The target is a PIN domain-containing protein from Candidatus Gottesmanbacteria.

Target sequence: MNIFVCDASVLVTALFGANKDIAAKLDQVLHDKSCTVHILPFTIVEFANGIRFSTRDISVAKQTIERFTALALPVPPIAPADVHAIMELSYRMGTTVYDTAYHYAAIMREGVFITCDRGYFKKASQLGHIELWG

Starting minibinder sequence: SAEMSAEARAAISELLDLQNELKKSGLSRAEREEILSKILDVYEYLREEQGLSPDDIFRFLKEEKAARRRR

Modelled complex:
Amino acid sequence: MNIFVCDASVLVTALFGANKDIAAKLDQVLHDKSCTVHILPFTIVEFANGIRFSTRDISVAKQTIERFTALALPVPPIAPADVHAIMELSYRMGTTVYDTAYHYAAIMREGVFITCDRGYFKKASQLGHIELWG
Amino acid sequence: SAEMSAEARAAISELLDLQNELKKSGLSRAEREEILSKILDVYEYLREEQGLSPDDIFRFLKEEKAARRRR
Repeated sequence: MNIFVCDASVLVTALFGANKDIAAKLDQVLHDKSCTVHILPFTIVEFANGIRFSTRDISVAKQTIERFTALALPVPPIAPADVHAIMELSYRMGTTVYDTAYHYAAIMREGVFITCDRGYFKKASQLGHIELWG
Repeated sequence: SAEMSAEARAAISELLDLQNELKKSGLSRAEREEILSKILDVYEYLREEQGLSPDDIFRFLKEEKAARRRR
């Protein structure tokens, strides 16, 4: 079983139609029975914020949110011990807690964090368990 | 200076070894956290003692990875 952890940057890019190659890659992974895609408990809020600033049309925004929620992606919990470890990594790499949480989740699950965020990737690629899409 | 001393070259190699250890299946949570801490210790040594930038370290890791594939 190949585990991916997906952040809002990939989801906005794939579901709002900003990059057809990323949309196709995500769709292929979602239909592959040997793969699973996880998000985090706060991902829906990050995704909604991304869509809020991608369109002026609330109907389009709502439809895009519905497409995301319809995916019903697994949402593993974040325990207090996870937050402590994430915080330490975040300080040591100079990264945000939100971005680091995705990466930590992937590492702990023997998976890969997929992201469109080049800035995070350059700061954290020394850990492995990460792929830059885009 | 972006010159890579013998000590820095050894640390780049160690960093890659630790990355490979982190990929192993069946590690406990505690084992993963220990490997992560060691990775960051080596990374900080490269930054602070060897004066390498994040971009330098990224490039040297890619070069070491490529060199290992040729062996």

All structures and binding outcomes here are computed predictions rather than measurements.

## Mutant 1

Is mutating the binder's glutamate 44 to serine favourable for binding?

Prediction: Neutral, neither favourable nor harmful. Glu44, in helix 2, forms a salt bridge with target Arg92, while serine makes no lasting contact. The binder's Ser37 gains a backbone hydrogen bond with that arginine, which may compensate. The starting design remains the reference.

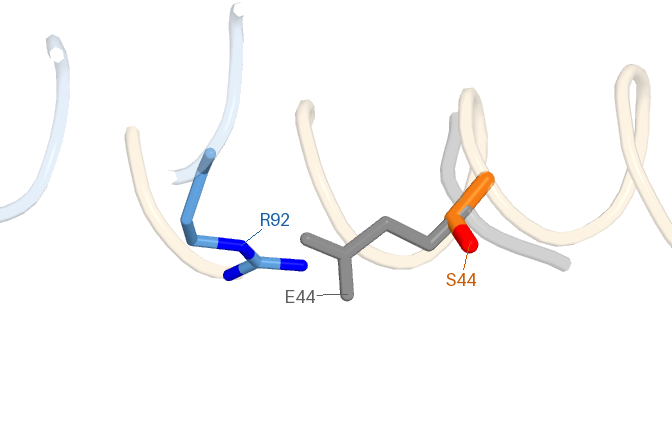
Glutamate 44 to serine near target Arg92, with the old side chain in gray, the new in orange and the target in blue. Here and below, any dashes link polar atoms that lie close in one sampled model; the description keeps to bonds found in a majority of the models.

## Mutant 2

Does leucine 36 to isoleucine cost anything in binding?

Prediction: No, it gains binding. Leu36, in helix 2, lies against target Leu89, Ile107 and Leu127, and isoleucine keeps the first two. Binder Leu40 also loses Leu127, but binder Leu15, Arg32 and Phe58 gain contacts with target Gln126, Ile107 and Lys122, respectively. Branching nearer the backbone may seat the binder better on this hydrophobic patch. This mutant becomes the reference.

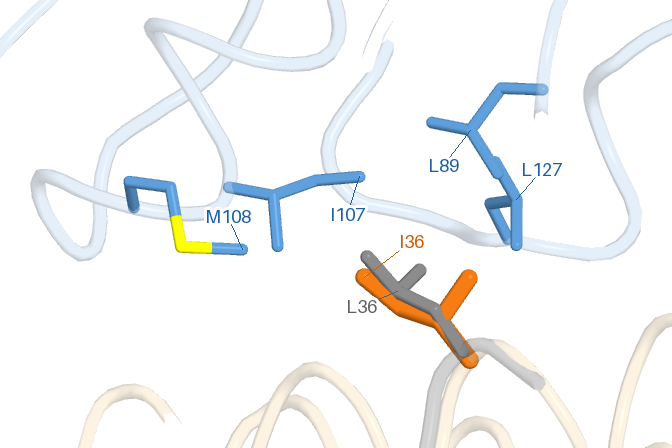
Leucine 36 to isoleucine, with target Leu89, Ile107, Met108 and Leu127.

## Mutant 3

Glutamate 33 to leucine: keep or toss, binding-wise?

Prediction: Either, as binding is about the same. This helix 2 position trades a hydrogen bond to target Tyr104 for nonpolar contact with target Met108. Gains and losses elsewhere appear to balance, and the reference keeps Glu33.

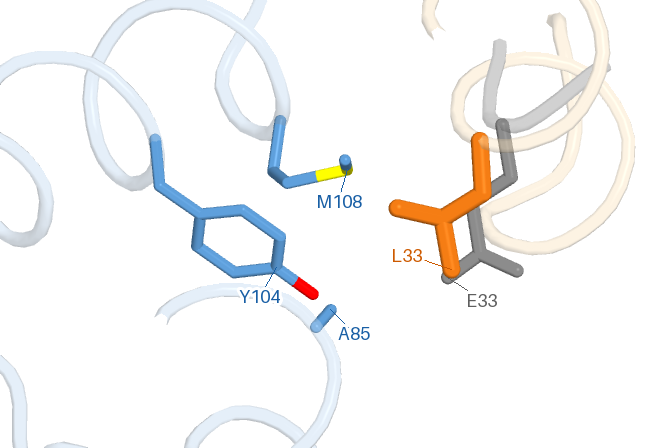
Glutamate 33 to leucine, with target Ala85, Tyr104 and Met108.

## Mutant 4

Is proline 54 to aspartate likely to make the binder stickier?

Prediction: No, likely far less sticky. Pro54, in helix 3, only grazes target Lys122, and aspartate merely brushes Lys122 and Lys123 without forming a salt bridge. Binder Gln19, Phe58 and Leu61 lose contacts with target Ser125, Lys122 and Gln126, respectively, though this hardly explains so large a drop. Pro54 stays.

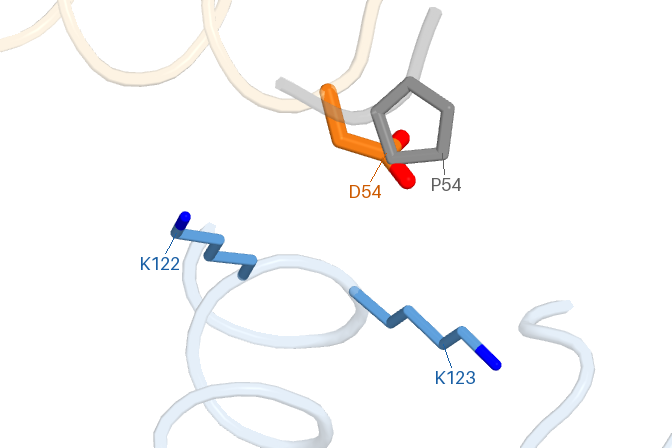
Proline 54 to aspartate, with target Lys122 and Lys123.

## Mutant 5

Would tyrosine 43 to phenylalanine be a favourable change for binding?

Prediction: No, unfavourable. Both rings rest against target Gln126 from helix 2. Binder Leu40 gains contacts, while Leu15, Gln19 and Phe58 lose some. Tyrosine's hydroxyl may suit these polar surroundings, but it shows no hydrogen bond to the target, so the cause is uncertain. The reference is unchanged.

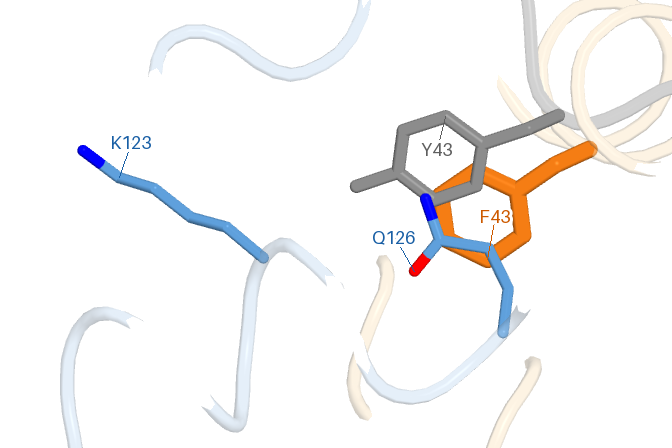
Tyrosine 43 to phenylalanine, with target Lys123 and Gln126.

## Mutant 6

Is there a binding cost to mutating tyrosine 43 to arginine?

Prediction: Yes, a large one. The ring that lies on target Gln126 gives way to a flexible, charged chain, and the binder cannot be placed on the target with confidence. Losing the aromatic surface or adding positive charge near the target's lysines could be responsible. Tyr43 stays.

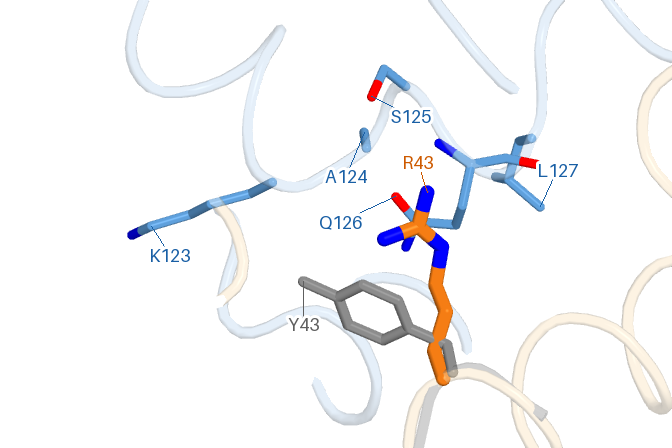
Tyrosine 43 to arginine, laid onto the reference's pose, with target Lys123 through Leu127.

## Mutant 7

Keep or toss glutamine 19 to lysine, as far as binding goes?

Prediction: Toss; binding worsens greatly. From helix 1, Gln19 hydrogen bonds to the backbone of target Ser125 and Gln126 and touches Gly128. The lysine mutant has no reliable modelled arrangement on the target. Its single amino group may be a poor substitute for the flat amide against this backbone.

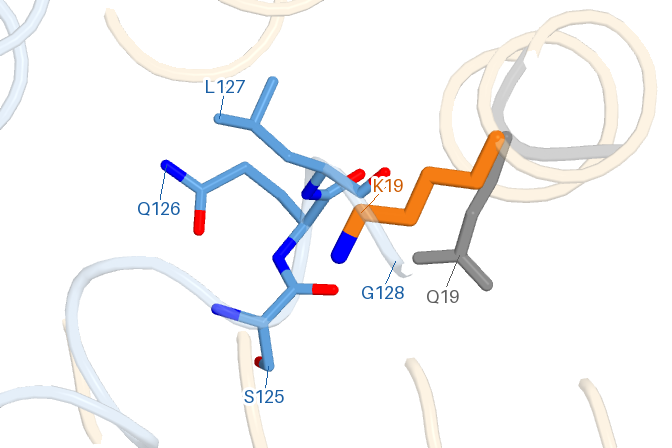
Glutamine 19 to lysine, laid onto the reference's pose, with target Ser125 through Gly128.

## Mutant 8

Should leucine 15 to glutamate make the binder stickier toward the target?

Prediction: No, likely less sticky. Leu15, in helix 1, sits against target Gln126, which glutamate scarcely reaches. Binder Leu61 also loses Gln126, and Gln19 and Phe58 shed contacts nearby. A nonpolar side chain seems to enclose the target's glutamine better than a carboxylate that favours water. Leu15 is retained.

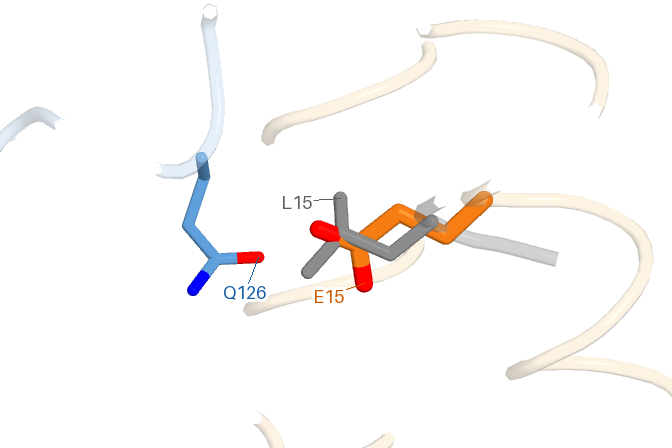
Leucine 15 to glutamate, with target Gln126.

## Mutant 9

Could you say whether glutamine 19 to arginine is favourable for binding?

Prediction: Yes, favourable. Arginine keeps the hydrogen bond to the backbone of target Ser125, gives up the one to Gln126, and stretches along Gln126, Leu127 and Gly128. Since lysine fares poorly here, charge alone is an unlikely explanation. Arginine's long reach and flat, hydrogen-donating tip probably fit this end of the target's helix. This mutant is the new reference.

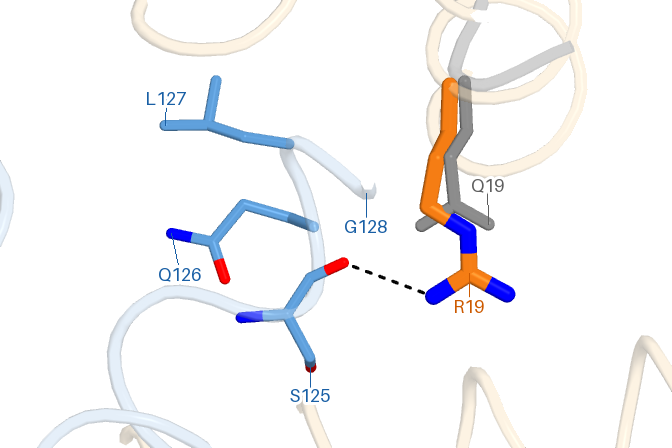
Glutamine 19 to arginine, with target Ser125 through Gly128.

## Mutant 10

With Arg19 in the binder, does proline 54 to aspartate cost any binding?

Prediction: No cost; binding holds. Both residues now contact target Lys123, and the mutant's neighbouring Asp55 gains a salt bridge with target Lys122. The same mutation is very damaging alongside Gln19, so Arg19 may anchor the binder well enough to absorb it. With no clear gain, the reference keeps Pro54.

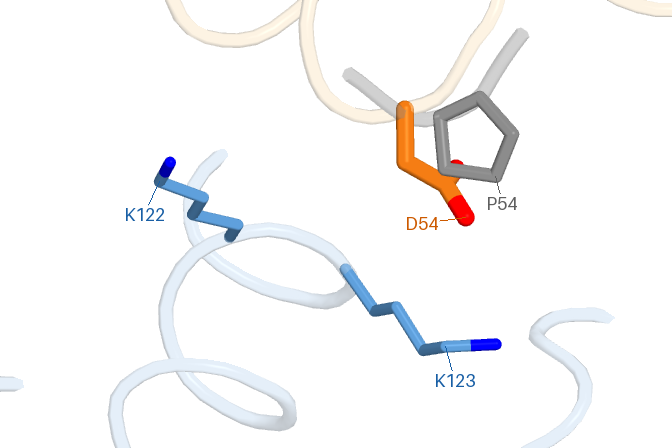
Proline 54 to aspartate in the Arg19 binder, with target Lys122 and Lys123.

## Mutant 11

Arginine 32 to lysine: keep or toss for binding?

Prediction: Keep; binding improves. At this helix 2 position, both residues form a salt bridge with target Glu110 and touch Met108. Lysine gives up contact with target Ile107, but hydrogen bonds to the Met108 backbone and lies against Glu110. Its compact tip may serve the backbone and the carboxylate together more easily. The reference now carries Lys32.

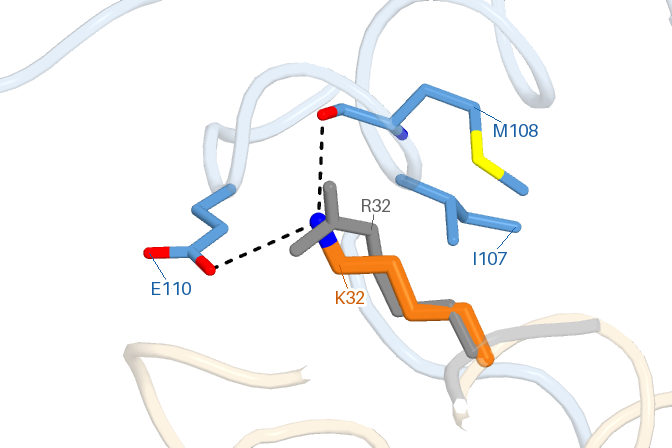
Arginine 32 to lysine, with target Ile107, Met108 and Glu110.

## Mutant 12

Is glutamate 33 to alanine likely to give a stickier binder?

Prediction: No, likely unchanged. Alanine has no persistent target contact, and the hydrogen bonds to target Tyr104 from binder Glu33 and Arg29 both disappear. As leucine is also tolerated at position 33, bonding to this tyrosine looks optional. The reference stays as it is.

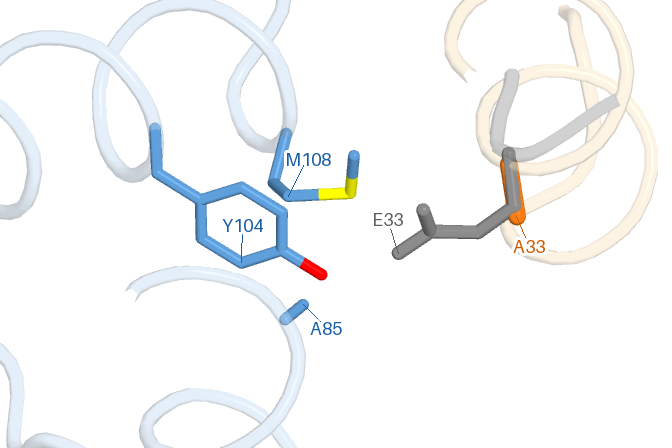
Glutamate 33 to alanine, with target Ala85, Tyr104 and Met108.

## Mutant 13

Is glutamate 33 to proline a favourable change for binding?

Prediction: No, strongly unfavourable. Proline only skims target Tyr104, but alanine loses the same hydrogen bond harmlessly. The likelier cause is distortion of helix 2, because proline lacks the backbone NH that a helix needs. Consistent with this, the neighbouring Lys32 shifts its contacts, and binder Leu22 loses target Leu127. Glu33 remains.

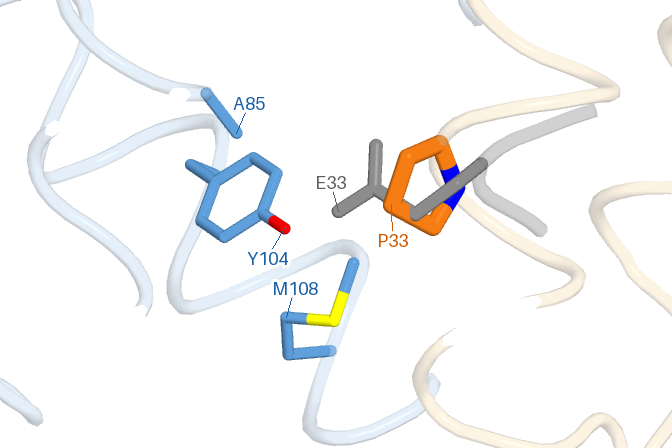
Glutamate 33 to proline, with target Ala85, Tyr104 and Met108.

## Mutant 14

Does leucine 61 to phenylalanine cost the binder any grip on the target?

Prediction: No cost; binding holds. Either side chain reaches from helix 3 to target Gln126. With the ring, binder Arg19 loses its Ser125 hydrogen bond and Leu127 contact, and binder Leu22 stops resting on His129. The extra bulk seems tolerated without helping, so Leu61 stays.

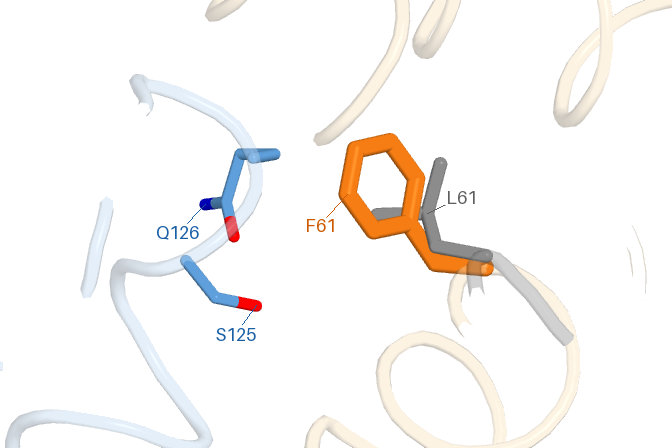
Leucine 61 to phenylalanine, with target Ser125 and Gln126.

## Mutant 15

Binding-wise, is aspartate 41 to alanine one to keep or toss?

Prediction: Either, as binding is essentially unaffected. Asp41, in helix 2, forms a salt bridge with target Arg92, which alanine hardly touches. Binder Glu44 still pairs with that arginine, perhaps making one acid enough. The reference keeps Asp41.

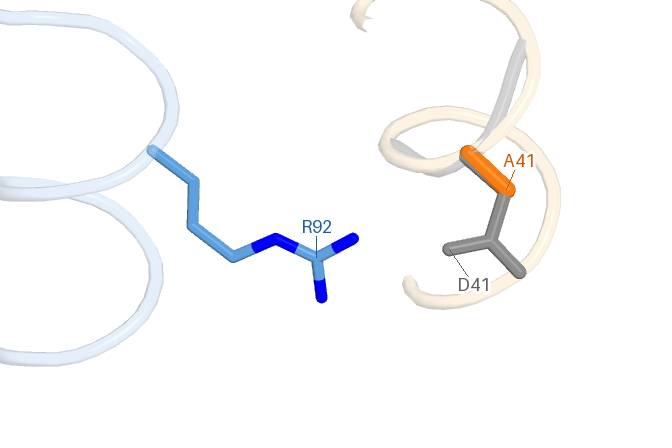
Aspartate 41 to alanine, with target Arg92.

## Mutant 16

Would aspartate 41 to tryptophan make the binder stickier?

Prediction: No, likely unchanged. The salt bridge is again lost, and the large ring makes only glancing contact with target Arg92. Tolerance of both alanine and tryptophan suggests an exposed position at the rim of the interface. Asp41 is retained.

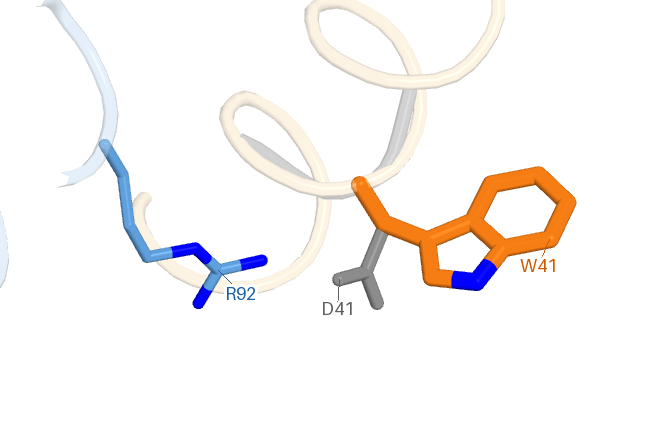
Aspartate 41 to tryptophan, with target Arg92.

## Mutant 17

Does leucine 40 to isoleucine count as favourable for binding?

Prediction: No, unfavourable. Both residues reach from helix 2 to target Leu89, Arg92 and Met93, and binder Ile36 even gains contact with target Ile107, so the contacts do not explain the loss. Leucine's shape may simply fit better here, although the same swap helps at position 36. Leu40 stays.

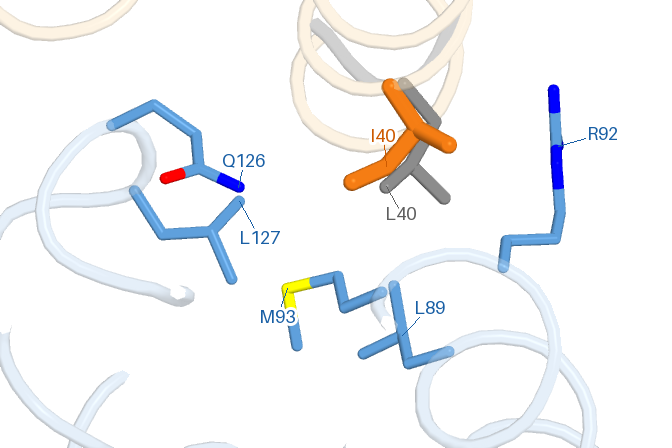
Leucine 40 to isoleucine, with target Leu89, Arg92, Met93, Gln126 and Leu127.

## Mutant 18

With Lys32 in the binder, does returning arginine 19 to glutamine cost anything in binding?

Prediction: Yes, binding weakens. Glutamine touches target Gln126 and hydrogen bonds to its backbone, but lacks arginine's contacts with Ser125, Leu127 and Gly128. Binder Leu22 and Pro54 also lose target Leu127 and Lys123, respectively. This supports the idea that arginine's wider reach steadies the interface, and the reference keeps Arg19.

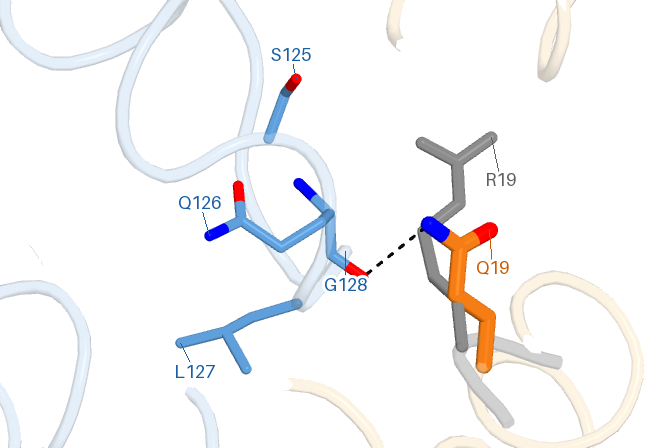
Arginine 19 to glutamine, with target Ser125 through Gly128.

## What this target wants from a binder

The best design is mutant 11, which combines leucine 36 to isoleucine, glutamine 19 to arginine and arginine 32 to lysine. It is predicted to bind far better than the starting design, with a confidently modelled interface.

Final sequence: SAEMSAEARAAISELLDLRNELKKSGLSRAEKEEIISKILDVYEYLREEQGLSPDDIFRFLKEEKAARRRR

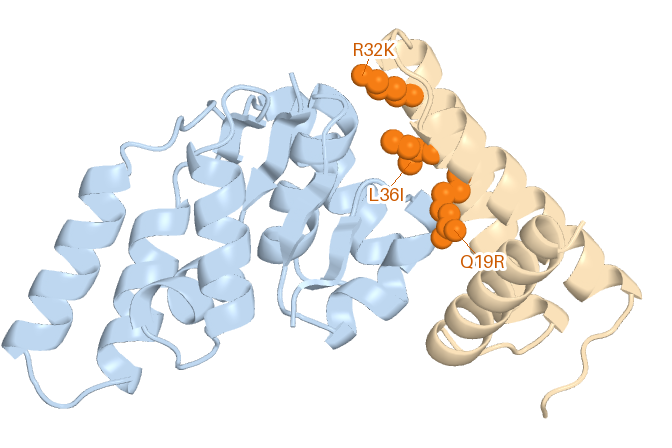
The final complex, with the target in pale blue, the binder in pale orange and the side chains that differ from the start as orange spheres.

The predictions favour a closely fitted hydrophobic centre, with binder Ile36 on target Leu89 and Leu127, and binder Leu40 on target Leu89, Arg92 and Met93. Around target Gln126, they favour leucine at binder position 15, tyrosine at 43 and either leucine or phenylalanine at 61. Binder Leu22, Ile39 and Phe58 add nonpolar contacts, though their importance is untested.

The two favoured positive residues are not interchangeable. Binder position 19 does best with arginine along target Ser125 through Gly128, while position 32 prefers lysine beside target Met108 and Glu110. Other polar contacts look more forgiving: the side chains of binder Glu33, Asp41 and Glu44 can each be replaced individually with little predicted effect.

The predictions argue most strongly against lysine at binder position 19, proline at 33 and arginine at 43, and also against glutamate at 15, isoleucine at 40 and phenylalanine at 43. Proline is the safer choice at 54, where aspartate is tolerated with Arg19 but predicted to be very harmful with Gln19.